The target is a little finger domain-containing protein of the DNA polymerase Y family, from an Actinophytocola species; the sequence used may represent just one domain.

Target sequence: MGRRLHQIATGTDDTDVRPLPPRRSFSVQRSAPTHTRELAAELARRLRAERLTCRTLHVRLGGRKVKVRFDPPTNDPRRLTEAAVRLAGDHKTTAALMVTDLRPEDRPAQPPLPGL

The site combines strand residues Leu61, Arg64 and Val66 through Phe70, loop residues Asp71 and Pro72, and helix residues Arg79, Glu82, Ala83, Arg86 and Leu87. The binder is a 125-residue nanobody, numbered sequentially along its chain rather than by an antibody scheme.

Starting design: QVQLVETGGGLVQTGGSLRLSCKASGRTSSILVTGWFRQAPGKERDFVAKIIWISGYTTYADSVKGRFTISRDNASNMVYLLMNNLKPEDTAVYYCAASEEDVFDSPSPKYYDYWGQGTQVTVSS

Structure prediction before any mutation:
Amino acid sequence: MGRRLHQIATGTDDTDVRPLPPRRSFSVQRSAPTHTRELAAELARRLRAERLTCRTLHVRLGGRKVKVRFDPPTNDPRRLTEAAVRLAGDHKTTAALMVTDLRPEDRPAQPPLPGL
Amino acid sequence: QVQLVETGGGLVQTGGSLRLSCKASGRTSSILVTGWFRQAPGKERDFVAKIIWISGYTTYADSVKGRFTISRDNASNMVYLLMNNLKPEDTAVYYCAASEEDVFDSPSPKYYDYWGQGTQVTVSS
């Protein structure tokens, strides 16, 4: 099974007749204590690299799992990092951050045409 | 599995103060956010304030900033809304609401899973 085929978004059939299972989550974790802002930014980079968005960010704090939702879904590093900081503060952790409810990224919006 | 009960409503003169209380009971360990909403007669339920339990991060509607303060008591599962400098337009039924998750971009009441029965606040001129 090709590794790059797992990057294809759920329900898209534009390249191969055999659908791949939908990707369900991304996690990021470092062995060295790392700021929650940095971990959230890395999740955003990974989502964007695979052209995915998420509806939910999960953070583990003191044995408790907490989450924040995005409506609409996002892969924007500014939104993900701010949400993580509002939810948990910006402190160092070795716990994983995770995103779920993944969806294909929408088609990029065309920039507004110049009025000239 | 979470019950919310509001207290502290009543009749108050313009410029006065009230403190609303919200007691959470049941499976409260799963609550992440608690908020206050209000509904005037014939109007939709409007956001007032919320607090994220773990971080203490607070958000306020523009119409109440500087006058209202949301706070929590870690030991008692209580959330408070201190309302100062009350105006007749603050007259409404006030609802405590809670959710196991926050929604980053929206203060909409549809994202809250648990609701109290409401307490009436009436501000006379």

All structures and outcomes described here are computed, and none has been measured in the laboratory.

At the outset, the binder's CDR1 loop makes backbone hydrogen bonds to target Arg64, and its Leu32 rests against target Val66 and Leu87. CDR2 meets target Leu61, Arg64 and Arg86. CDR3 runs along the target strand at Lys67 to Arg69, with binder Phe104 lying between target Phe70 and the helix. Each variant is compared with the working design, the best one found up to that point.

Asp102Lys + Val103Glu, in CDR3, is predicted to bind much worse. Originally, Asp102 pairs its backbone with target Lys67 and Arg69 and leans on Val68, while Val103 lies against Arg69. The variant has no reliable pose, so its contacts cannot be read. A lysine may be unwelcome among so many positive target residues, but the two substitutions cannot be judged separately.

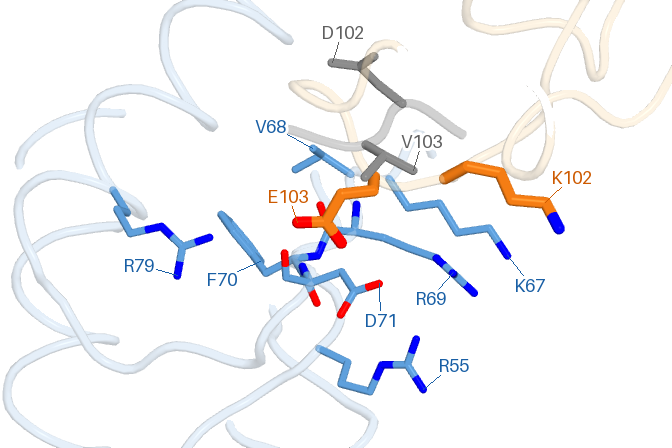
Asp102Lys + Val103Glu laid onto the starting pose near target Lys67 to Asp71, with old side chains gray, new ones orange and target residues blue. Only one of the repeated predictions is pictured each time, with dashes for its possible hydrogen bonds; the text follows the consensus of the predictions, so the two can differ.

Tyr57Glu, in CDR2, is predicted to be very harmful. The tyrosine lies against target Arg86, and with glutamate the complex can no longer be modelled with confidence. Although an acid might seem a natural partner for arginine, the result suggests that the broad face of a ring matters more here than opposite charge.

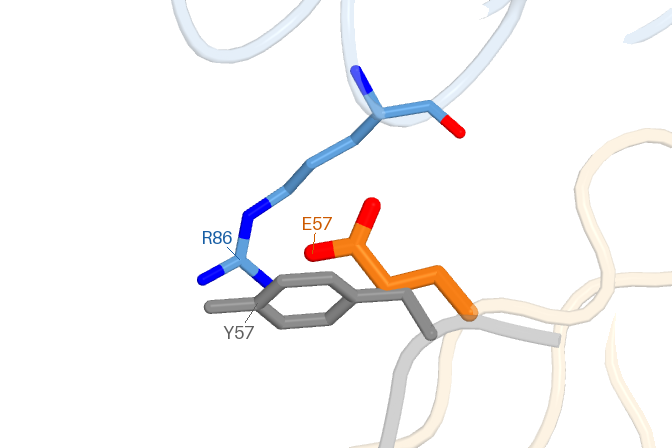
Tyr57Glu beside target Arg86.

With Asp102Tyr, the nanobody is predicted to bind much better. Tyrosine keeps the backbone pairing with target Arg69 and the contact with Val68, then reaches across to Arg86 and Leu87 on the helix and hydrogen bonds to Arg86. Binder Ser55 also gains contact with Leu87. Bridging strand and helix apparently outweighs the loss of backbone bonds from position 102 to target Lys67 and from Ser30 to target Arg64, and of the salt bridge from Asp105 to target Arg79. This variant becomes the working design.

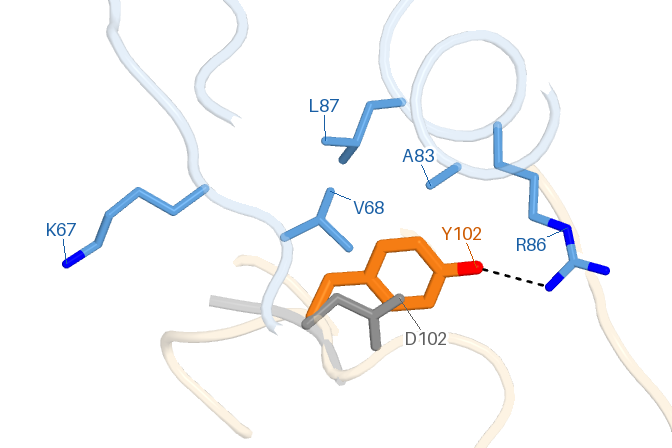
Asp102Tyr among target Lys67, Val68, Ala83, Arg86 and Leu87.

Tyr57Asn + Tyr102Pro is predicted to bind far worse, and yields no dependable pose. Both tyrosines had touched and hydrogen bonded to target Arg86. Proline also lacks the amide hydrogen used in strand pairing, so the loss of either ring or a disturbed backbone could be responsible.

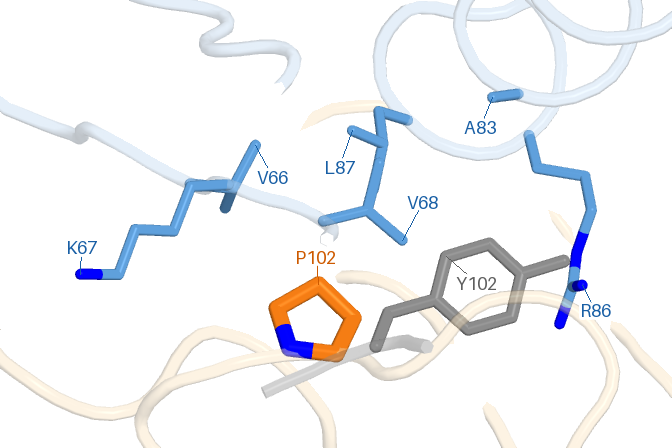
Tyr102Pro near target Val66 to Val68, Ala83, Arg86 and Leu87.

Val103Tyr leaves predicted binding about the same. In the working design valine only grazes target Arg69, whereas tyrosine settles against it, and binder Asp105 recovers its salt bridge to target Arg79. These extra contacts bring no clear benefit, and the variant is set aside.

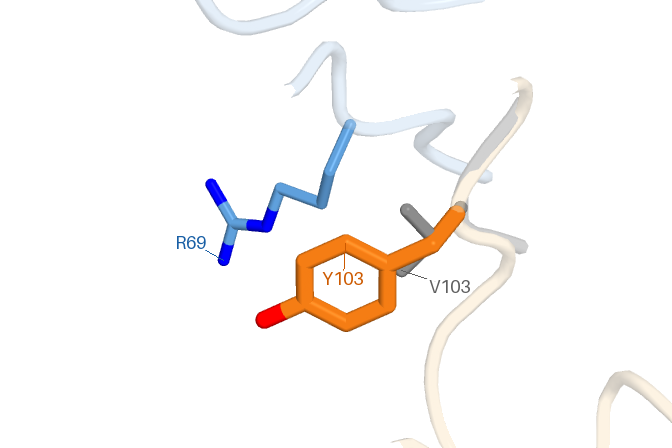
Val103Tyr beside target Arg69.

Ser29Leu, in CDR1, is predicted to be harmless but no help. Both side chains leave this position at the fringe of target Arg64, so leucine seems to find nothing to bury itself against. Binder Ile54 loses a contact with target Val66 at no evident cost. Serine stays.

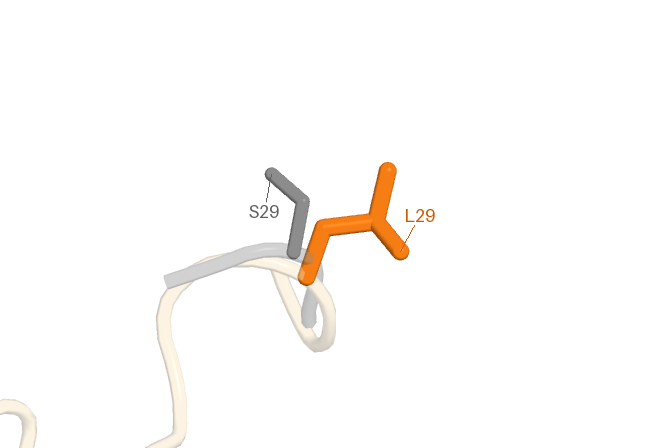
Ser29Leu, with no target residue close enough to be drawn.

Val103Tyr + Tyr112Phe is predicted to be helpful. Tyr103 again lies against target Arg69. Binder Asp105 forms the Arg79 salt bridge and adds a hydrogen bond to the backbone of target Asp71, while Ile54 loses its contact with target Val66. Because Val103Tyr alone was neutral, Tyr112Phe appears to contribute, either by itself or through the combination. Position 112 has no lasting target contact before or after, so any effect is probably indirect, perhaps on the shape of CDR3. Both substitutions enter the working design.

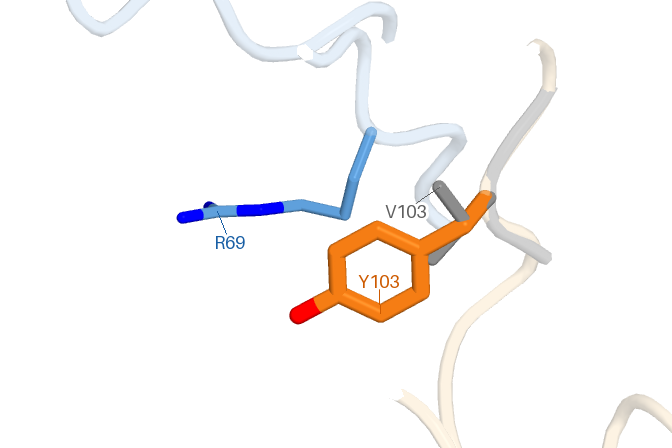
Val103Tyr, from the variant that also carries Tyr112Phe, beside target Arg69.

Tyr111His, also in CDR3, is predicted to bind better. The tyrosine hydrogen bonds to target Asp71, whereas histidine makes no persistent contact with the target; elsewhere, binder Glu101 comes to rest against target Lys67. The contacts do not readily explain the gain, though they show that this hydrogen bond is dispensable in the model. His111 is carried forward.

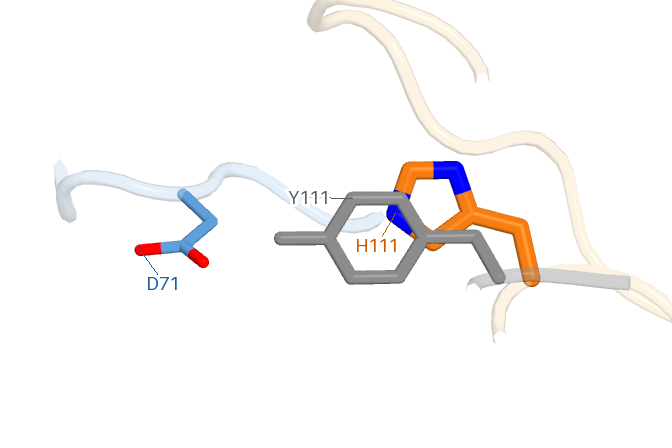
Tyr111His near target Asp71.

For Ser29Ala + Ser55Arg, predicted binding is essentially unchanged. Alanine retains the hydrogen bond to target Arg64, as expected for a bond made by the backbone. In CDR2, Arg55 gives up serine's hydrogen bond to the backbone of target Arg86, but extends past Leu87 to Ala88 and Gly89. The exchange may be roughly even, and neither substitution is kept.

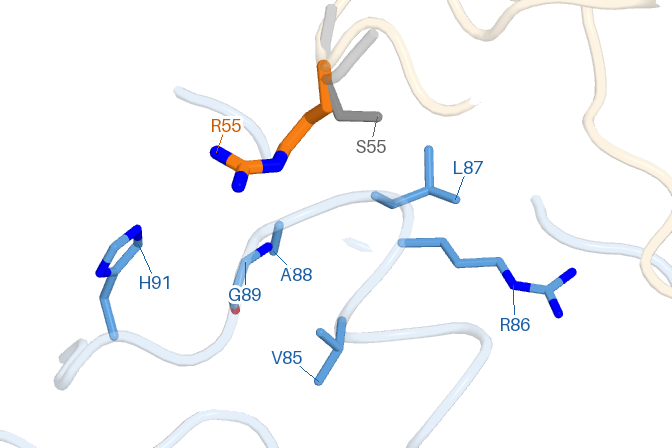
Ser55Arg alongside target Val85 to Gly89 and His91.

Ser29Tyr is predicted to make no real difference. The backbone bond to target Arg64 survives and the ring finds no partner. With serine, leucine, alanine and tyrosine all accommodated, this side chain seems to have little role at the interface.

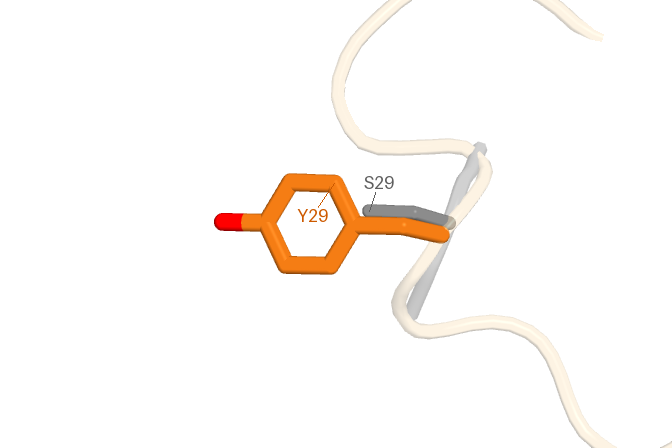
Ser29Tyr, with no target residue within drawing range.

Ser29Gly + Tyr102Gln is predicted to be severely harmful. Glutamine still hydrogen bonds to the target strand at Lys67 and Arg69, but loses tyrosine's contacts with Val68 and Arg86. Binder residues 29 to 31 all release target Arg64, and Leu32 leaves target Val66. A new salt bridge from Glu101 to target Lys67 and a contact from Tyr103 to target Asp71 do not compensate. Glycine's flexibility, the missing ring or both could be at fault.

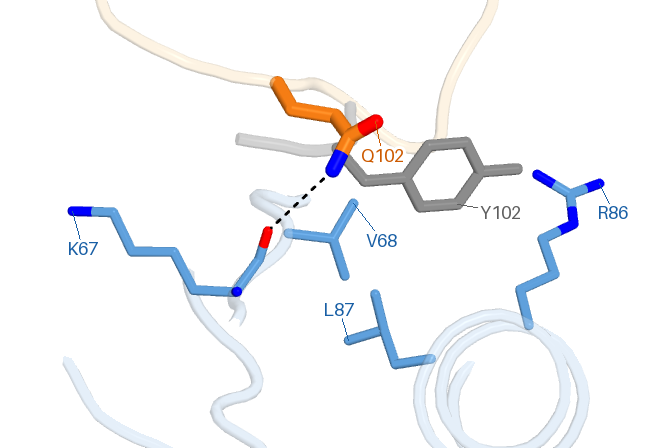
Tyr102Gln among target Lys67, Val68, Arg86 and Leu87.

Tyr57Phe + Tyr103Ser is predicted to be harmless, without improving on the working design. Phenylalanine stays against target Arg86 but cannot hydrogen bond to it, and serine only brushes target Arg69. Set beside Tyr57Glu, this suggests that the ring at 57 matters more than its hydroxyl, and that position 103 does not need a large residue. Both tyrosines remain.

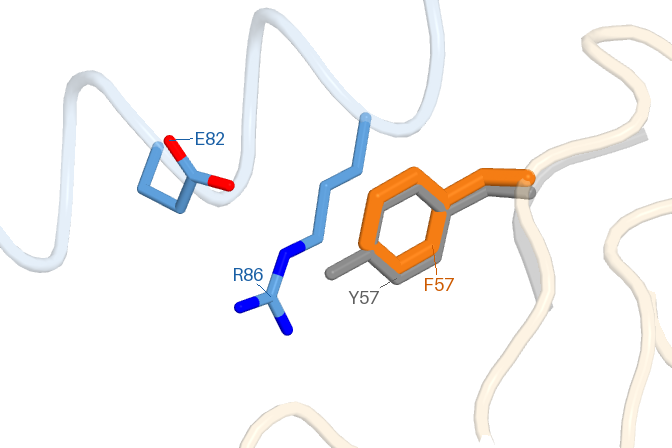
Tyr57Phe near target Glu82 and Arg86.

The reversion Tyr102Asp is predicted to bind worse. Aspartate maintains the backbone pairing with target Lys67 and Arg69 and the contact with Val68, but no longer reaches Arg86. Binder Ser55 loses target Leu87, although Glu101 gains a salt bridge to target Lys67. Since the strand pairing is intact, the advantage of tyrosine probably lies in its reach to the helix.

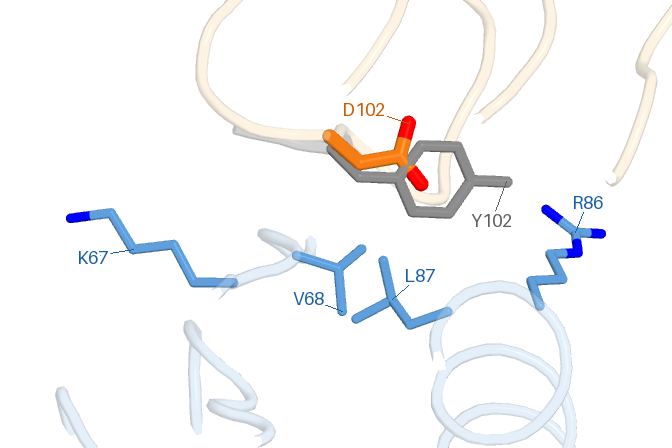
Tyr102Asp among target Lys67, Val68, Arg86 and Leu87.

Tyr102Leu + Tyr103Trp brings a large drop in predicted binding. Leucine touches target Val68 and Leu87 and keeps the backbone bond to Arg69, but loses Arg86 and the pairing with Lys67. Tryptophan spreads over target Arg69 and Asp71. Meanwhile, binder Ile31, Leu32 and Glu101 lose their contacts with target Arg64, Leu87 and Lys67, respectively. Hydrophobic contact alone may be insufficient at 102, though the bulky tryptophan could share the blame.

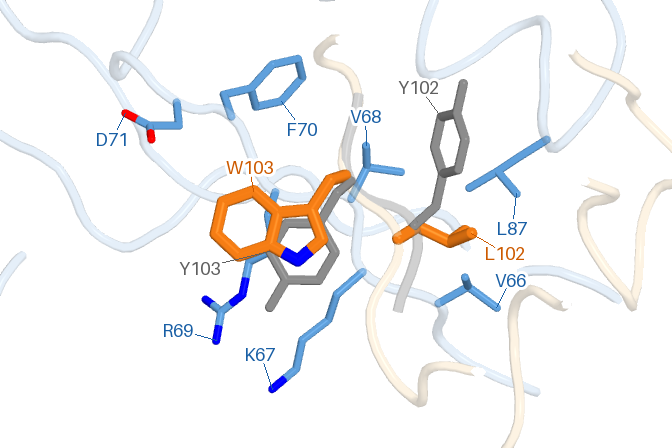
Tyr102Leu + Tyr103Trp along target Val66 to Asp71, with Leu87 nearby.

Ile52Tyr, in CDR2, is predicted to bind much worse. In the working design isoleucine fits against both Arg86 and Leu87 of the target, while tyrosine touches only Arg86. Binder Ile31, Leu32 and Glu101 again lose their contacts with target Arg64, Leu87 and Lys67. The ring is probably too large for this space and displaces the neighboring loops.

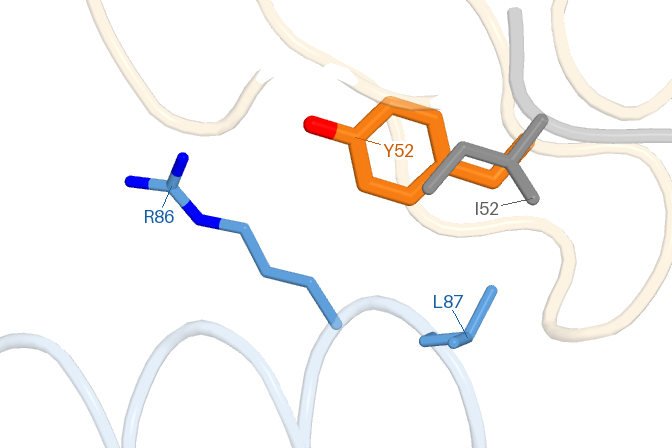
Ile52Tyr against target Arg86 and Leu87.

Tyr102His is predicted to be strongly harmful. Histidine keeps target Val68 and the backbone bond to Arg69, but loses Arg86 and the pairing with Lys67, and binder residues 29 to 31 lose their bonds to target Arg64. Aromatic character is apparently not enough, and tyrosine's length and hydroxyl may both count. Why CDR1 lets go here but not with aspartate is unclear from the contacts.

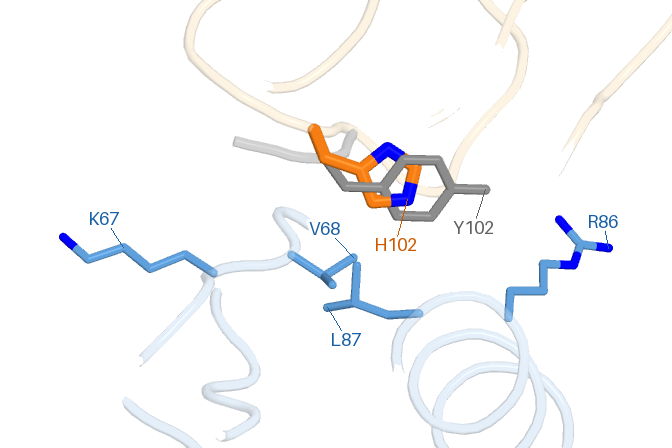
Tyr102His among target Lys67, Val68, Arg86 and Leu87.

The best design overall is therefore Asp102Tyr + Val103Tyr + Tyr111His + Tyr112Phe. It has a confidently modelled interface and is predicted to bind much better than the starting nanobody.

Final design: QVQLVETGGGLVQTGGSLRLSCKASGRTSSILVTGWFRQAPGKERDFVAKIIWISGYTTYADSVKGRFTISRDNASNMVYLLMNNLKPEDTAVYYCAASEEYYFDSPSPKHFDYWGQGTQVTVSS

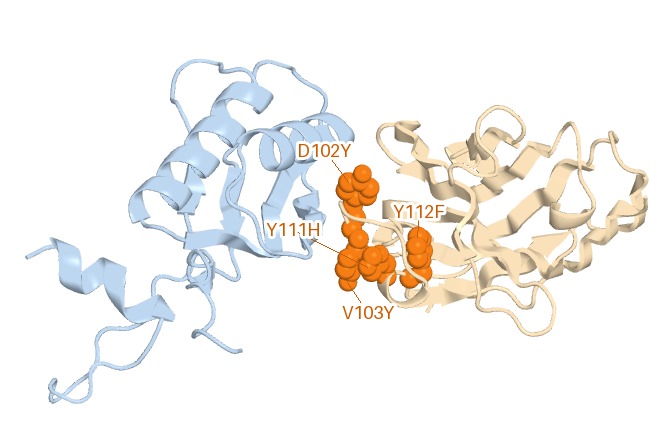
The whole final complex, with the target pale blue, the binder pale orange and the side chains that differ from the start as orange spheres.

The predictions favor a binder that pairs its CDR3 backbone with the target strand at Lys67 and Arg69 while surrounding Arg86 on the helix. The clearest preference is for tyrosine at binder position 102, which spans target Val68 and Arg86. An aromatic ring suits position 57, and the compact, hydrophobic isoleucine suits 52 better than tyrosine does. The CDR1 backbone bonds to target Arg64, together with Leu32, Glu101, Phe104 and Asp105, complete the modelled interface, although those four side chains were never varied.

Positions 29, 55 and 103 appear more permissive, while His111 and Phe112, the latter tested only alongside Tyr103, are favored without steady contact of their own. The predictions argue against replacing Tyr102, exchanging the ring at 57 for an acid, crowding position 52, and any change that pulls CDR1 away from target Arg64.